# Side-chain swaps in a minibinder for a YmaF family protein

The target was a YmaF family protein from Bacillota.

Target sequence: MTISTQTHVHEIQGSTMIFAEIPHNHRFAGMTGQVIPIGNNDHIHSFEMNTDFTEIHLHGVGGFTGPSIFVGNGRHIHFASGTSTLNRGHVHGFLFATFIDDPLRD

Starting binder sequence: QSHMQRYQERHFRETDKMIQKYFPGVKPKKGESVAFTKALVRALYLENGYSLATAERVLREMGLQ

All structures and binding effects described here were predicted by computation, and none was measured in a laboratory.

## E32K

The E32K mutant scored far below the starting binder, which served as the first parent. Glu32, in the loop between the binder's first two helices, had packed against target Ile18, whereas lysine only grazed it. Nearby, binder Gly31 and Ser33 lost hydrogen bonds to target Asn25 and Met17, respectively. A new contact between binder Phe12 and target Ala29 did not compensate. The charge reversal may have unsettled the loop, although the glutamate had formed no salt bridge with the target.

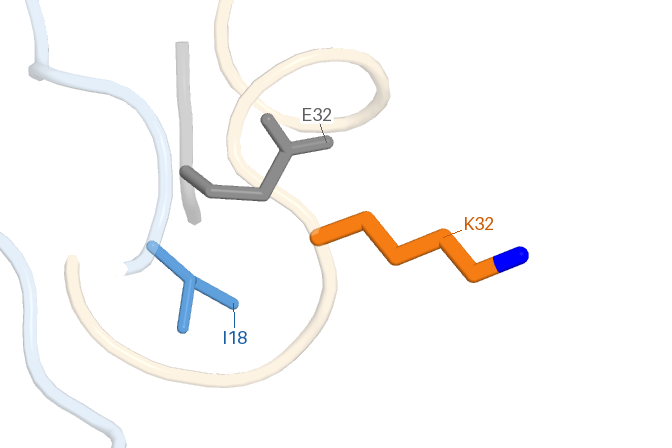
E32K beside target Ile18, with the old binder laid onto the new pose, the old side chain gray, the new one orange and target residues blue. Only one of the repeated predictions is pictured each time, with dashes for its possible hydrogen bonds; the text follows the consensus of the predictions, so the two can differ.

## N48G

The N48G swap was predicted to destabilize the complex. Neither asparagine nor glycine made a lasting target contact from this position in helix 2. Binder Phe12 gained contact with target Ala29, but binder Tyr50 came away from target Ile100. Glycine makes a backbone more flexible, so the cost may have been indirect, through looser positioning of the following loop.

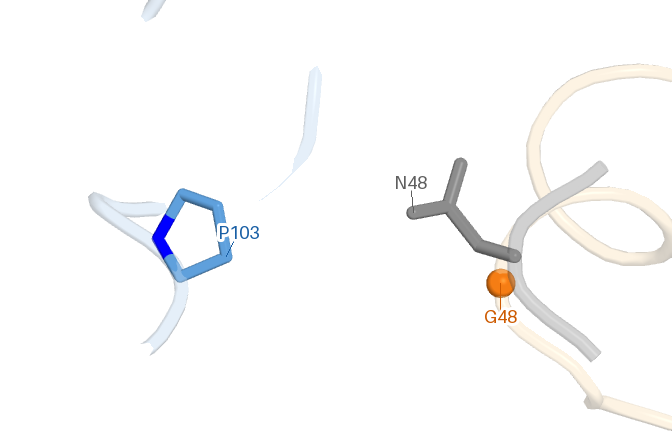
N48G, shown with target Pro103.

## Y50A

With Y50A, the modelled interaction got much weaker. Binder Tyr50, in the loop after helix 2, had rested against target Asn73 and Ile100, while alanine only brushed target Val71. Contacts shifted elsewhere too: binder Val41 reached target Phe79, for example, but binder Phe36 left target Ser15. A methyl group presumably could not cover the surface that the ring had occupied.

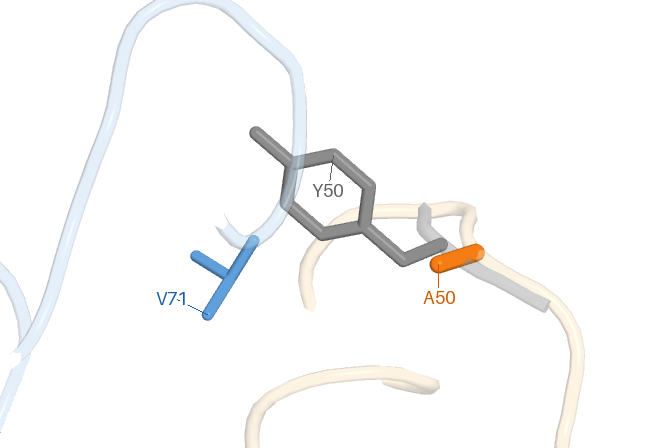
Y50A near target Val71, with the old binder laid onto the new pose.

## D16N + L40I

The D16N + L40I mutant was strongly disfavored by the calculation. In the parent, Asp16 of helix 1 formed a salt bridge with target Arg27, and Leu40 of helix 2 lay against target Gln13 and Phe99. Asparagine removed the negative charge, and isoleucine moved a branch closer to the helical backbone. Either could have been costly, but the mutant could not be placed reliably on the target, and the two effects were not separated.

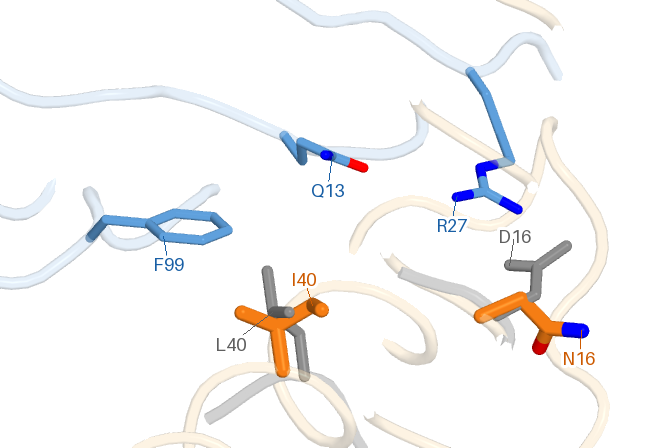
D16N + L40I laid onto the parent's pose, with target Gln13, Arg27 and Phe99.

## H11Y

The H11Y mutant scored far below the parent. Binder His11, in helix 1, had hydrogen-bonded to target Glu11 and, through its backbone, to target Gln13. With tyrosine, no dependable binding arrangement emerged. A larger, neutral ring may have been a poor partner for the glutamate's carboxylate.

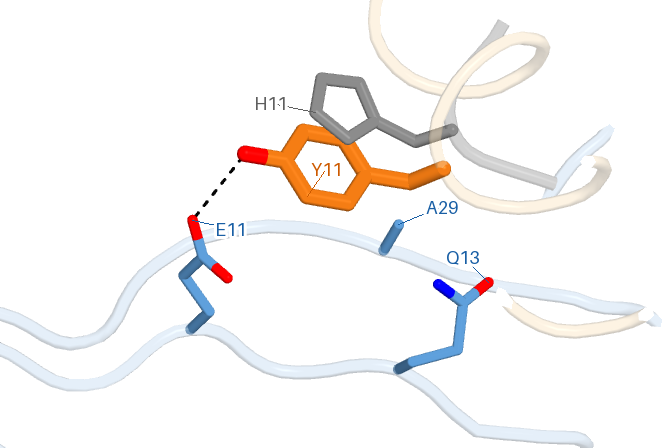
H11Y with target Glu11, Gln13 and Ala29.

## F36I + Y50H

Together, F36I + Y50H were predicted to destabilize the complex greatly. Phe36, in binder helix 2, had spread across target Gln13, Gly14, Ser15 and Arg27, and binder Tyr50 had covered target Asn73 and Ile100. Isoleucine lacks a flat face to lay on a strand, and histidine is smaller and more polar than tyrosine. The mutant's position on the target was uncertain, and neither swap could be blamed individually.

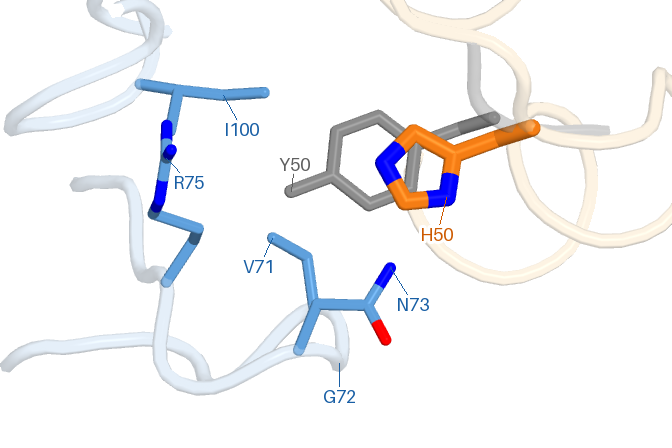
Y50H laid onto the parent's pose, with target Val71, Gly72, Asn73, Arg75 and Ile100.

## Q8N + F12Y

The modelled interaction became far weaker with Q8N + F12Y, both in helix 1. Binder Gln8 had hydrogen-bonded to the backbone of target Asn50, and binder Phe12 had nestled against target Arg27, Phe28 and Asp52. The shorter asparagine might have fallen short of its partner, or the added hydroxyl might have crowded the ring's site. No trustworthy model of the complex was available to distinguish these possibilities.

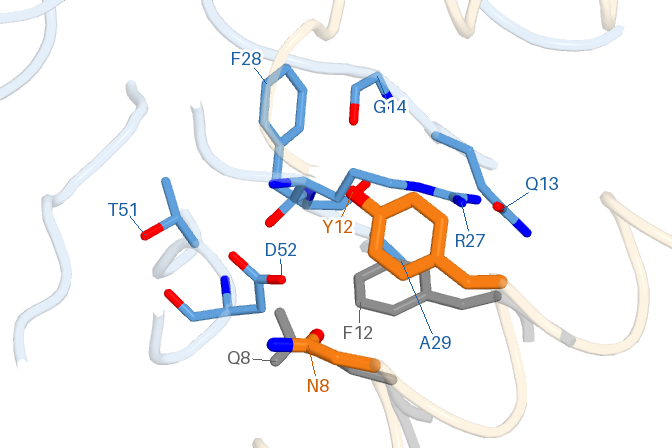
Q8N + F12Y laid onto the parent's pose, with target Gln13, Gly14, Arg27, Phe28, Ala29, Thr51 and Asp52.

## F12W

The calculation strongly disfavored F12W. Tryptophan kept the aromatic character of binder Phe12, yet the mutant found no well-defined place on the target. Both replacements tried here enlarged the ring system or added to it, and both introduced a polar group. The site beside target Arg27, Phe28 and Asp52 may therefore have suited only a compact, nonpolar ring.

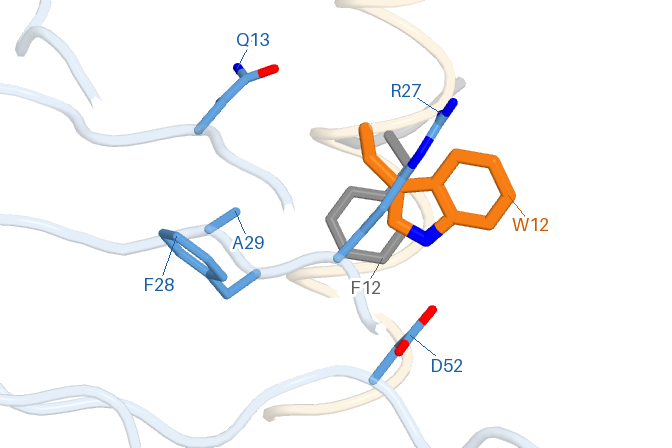
F12W with target Gln13, Arg27, Phe28, Ala29 and Asp52.

## V58T

The V58T mutant scored above the parent and replaced it. Val58, in binder helix 3, had touched target Ile77 and Phe79, whereas the similarly shaped but more polar threonine touched only Phe79. Elsewhere, binder Gln8 gained a hydrogen bond to the backbone of target Ala29, and binder Phe12 and Ser33 gained packing against target Ala29 and Thr16, respectively. Binder Ser33 lost its hydrogen bond to target Met17, and binder Leu40 left target Gln13. The local contacts did not explain the gain, which may have come from a small reseating of the binder.

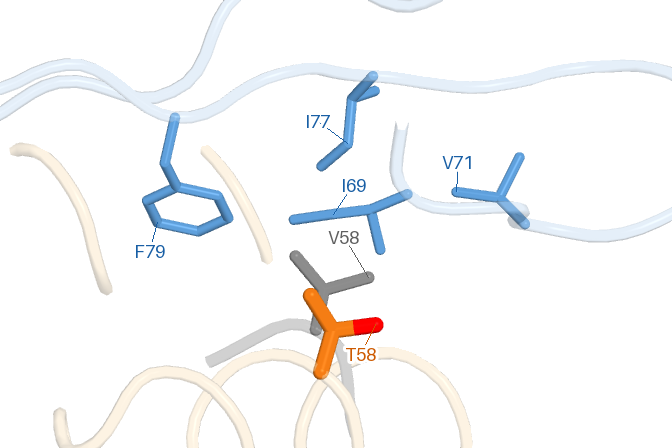
V58T with target Ile69, Val71, Ile77 and Phe79.

## L44D

On the new parent, L44D was predicted to destabilize the complex severely. Leu44, in binder helix 2, had packed against target Phe99 and Ile100, and the aspartate mutant could not be positioned with confidence. A short, charged side chain on this hydrophobic patch would probably have shed water without finding a compensating partner.

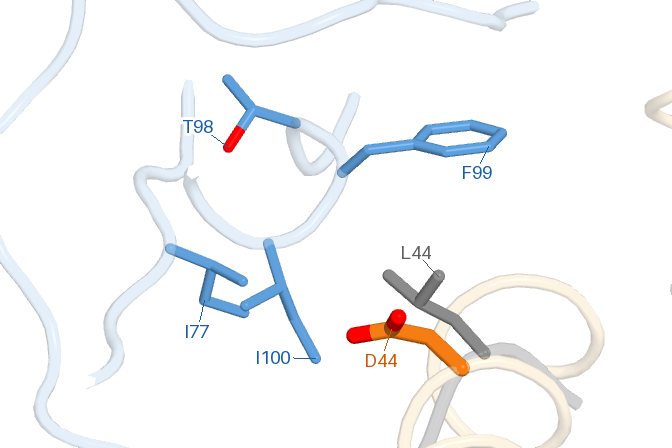
L44D laid onto the parent's pose, with target Ile77, Thr98, Phe99 and Ile100.

## G31A + M62L

The modelled interaction got stronger with G31A + M62L, and both swaps were carried forward. In the binder's first loop, Ala31 kept the backbone hydrogen bonds that glycine had made to target Ser15 and Asn25. In helix 3, Leu62 retained methionine's contact with target Phe79 but not with Ile69. Binder Val34 also began to pack against target Leu95. Both new residues are less flexible than those they replaced, which may have helped, but neither was tested alone.

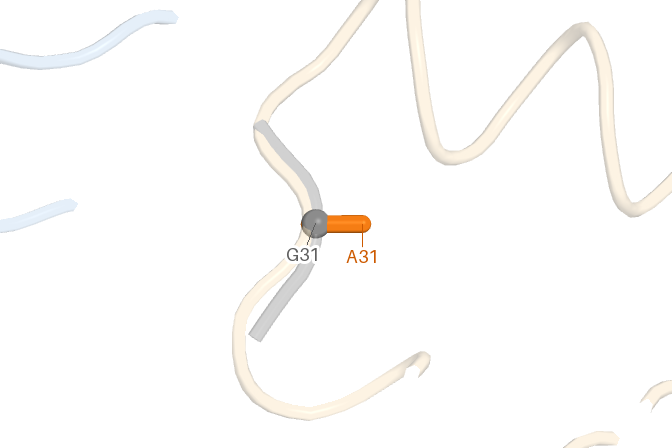
G31A, with no target residue close enough to be drawn.

## H11R

The H11R swap was favored by the calculation, and this mutant became the parent. Binder Arg11 turned histidine's hydrogen bond with target Glu11 into a salt bridge and kept the backbone hydrogen bond to target Gln13. Binder Tyr45 also gained contact with target Ile100. Unlike the tyrosine tried earlier, arginine offered a positive charge on a flexible arm, a likely reason for its better fit with the carboxylate.

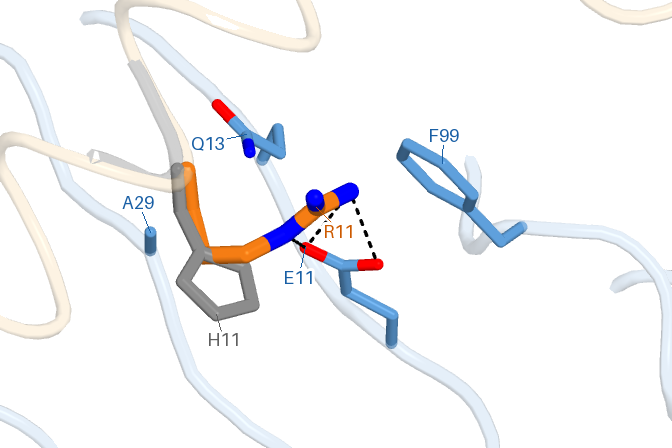
H11R with target Glu11, Gln13, Ala29 and Phe99.

## E32K + L44H

The E32K + L44H mutant scored below the parent. This time binder Lys32 stayed against target Ile18. Binder His44 preserved leucine's packing on target Phe99 and Ile100 and added a hydrogen bond to the Ile100 backbone. Binder Leu40 regained target Gln13, while binder Leu64 lost target Leu95. The extra hydrogen bond did not make the pair worthwhile. E32K was a suspect, having scored poorly alone on an earlier parent, but the effect of L44H itself remained unknown.

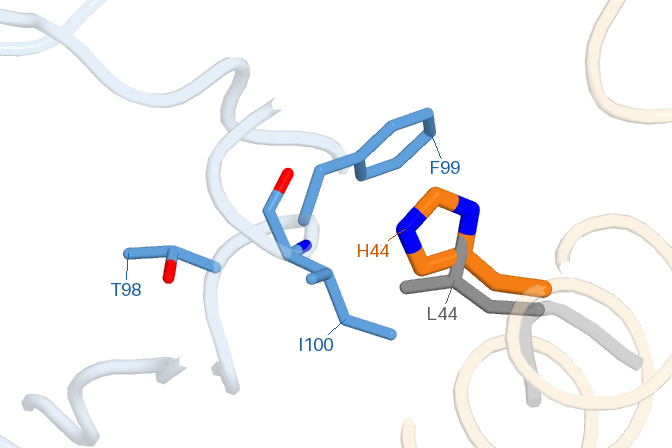
L44H with target Thr98, Phe99 and Ile100.

## Q8V + F36S

The Q8V + F36S pair was heavily disfavored by the calculation, which left the binding arrangement unresolved. Binder Gln8 had hydrogen-bonded to the backbones of target Ala29 and Asn50, something a valine side chain cannot do. Serine removed the ring of binder Phe36 from target Gln13, Gly14, Ser15 and Arg27. Both losses were plausible causes, although their shares could not be assigned.

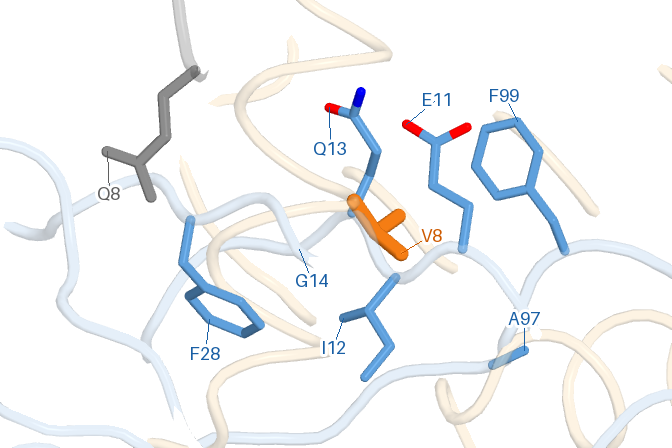
Q8V laid onto the parent's pose, with target Glu11, Ile12, Gln13, Gly14, Phe28, Ala97 and Phe99.

## K29R + L40F

The K29R + L40F mutant scored about level with the parent and was not kept. In the binder's first loop, Lys29 had only skimmed target Arg27, whereas arginine brought a like charge close to it. Binder Phe40 kept leucine's contact with target Phe99 and extended to Thr98, while binder Tyr45 moved from target Ile100 to Ile77. Added packing may have offset repulsion, or both swaps may have mattered little.

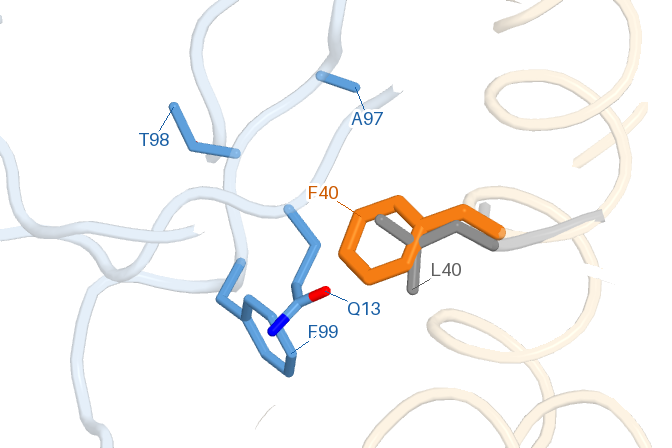
L40F with target Gln13, Ala97, Thr98 and Phe99.

## Y50F

With Y50F, the modelled interaction was essentially unchanged, and the parent was retained. By this stage, binder Tyr50 packed against target Val71, Gly72 and Ile100 and hydrogen-bonded to the Gly72 backbone. Phenylalanine gave up that bond but kept the packing and added target Arg75. Set beside Y50A, this suggested that the ring mattered more than its hydroxyl.

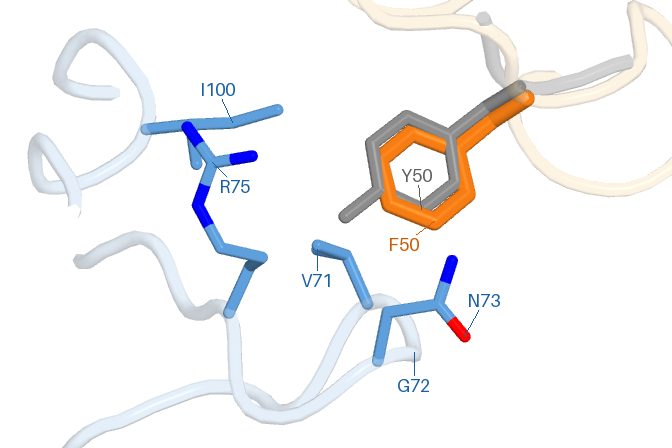
Y50F with target Val71, Gly72, Asn73, Arg75 and Ile100.

## R11F

The R11F swap was predicted to destabilize the complex sharply, and no reliable binding arrangement was found. Phenylalanine could form neither the salt bridge of binder Arg11 with target Glu11 nor the earlier histidine's hydrogen bond. As with tyrosine, a bulky, neutral ring appeared ill suited to this acidic neighbor.

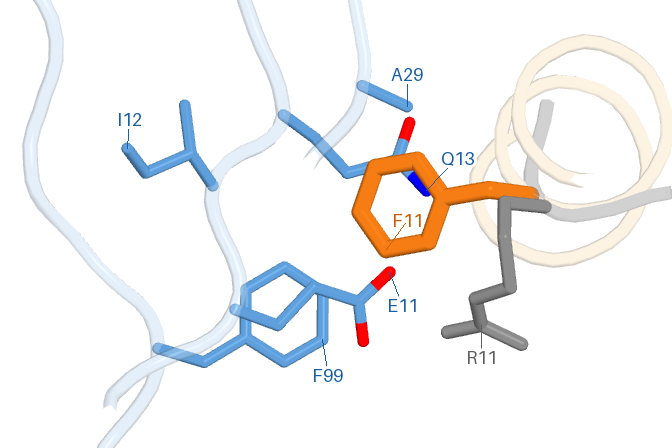
R11F laid onto the parent's pose, with target Glu11, Ile12, Gln13, Ala29 and Phe99.

## Y45R

The Y45R mutant scored far below the parent. Tyr45, in binder helix 2, had lain against target Val71 and Ile100, but arginine made no persistent target contact. Binder Leu44 also lost target Ile100, and binder Tyr50 lost both its packing and its hydrogen bond with target Gly72. The ring at position 45 seemed to support a cluster of contacts that a flexible, charged chain could not maintain.

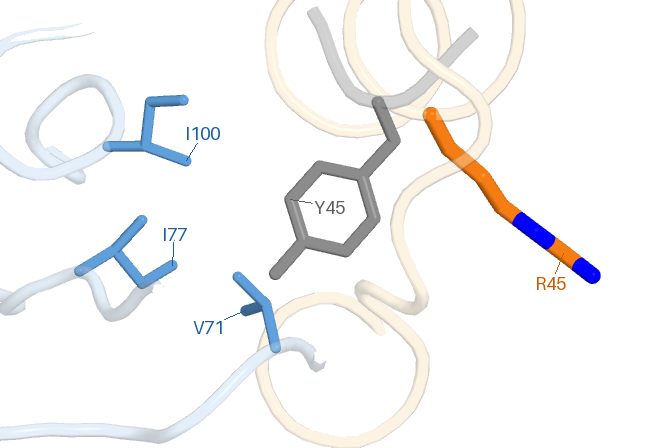
Y45R with target Val71, Ile77 and Ile100.

## H11R + G31A + V58T + M62L

The best design overall combined H11R + G31A + V58T + M62L. It scored far above the starting binder, and its interface was predicted with confidence.

Final binder sequence: QSHMQRYQERRFRETDKMIQKYFPGVKPKKAESVAFTKALVRALYLENGYSLATAERTLRELGLQ

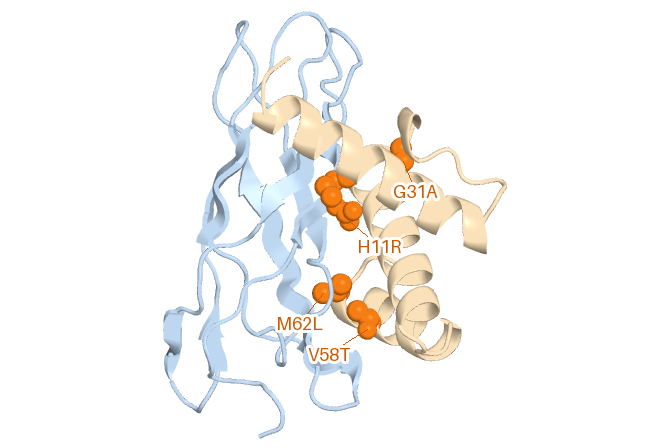
The final complex, with the target pale blue, the binder pale orange and the side chains that differ from the start as orange spheres.

Along binder helix 1, the predictions favored a positive side chain at position 11, facing target Glu11, and phenylalanine at position 12. The best design also kept binder Gln8 for hydrogen bonds to the target backbone, Asp16 for target Arg27, and Phe36 for the strand from target Gln13 to Ser15. These three were changed only in paired swaps, so the case for each was less direct. Binder Ser33 and Thr37, never varied, supplied further hydrogen bonds to the target backbone.

Around target Val71, Phe99 and Ile100, the predictions favored nonpolar coverage: leucine at binder position 44, tyrosine at 45, and tyrosine or phenylalanine at 50. Threonine at 58 was favored for unclear reasons, and Ala31 with Leu62 as a pair. The binder changes to avoid, on these predictions, were bulky neutral rings at 11, a larger ring at 12, lysine at 32, aspartate at 44, arginine at 45, glycine at 48 and loss of the ring at 50.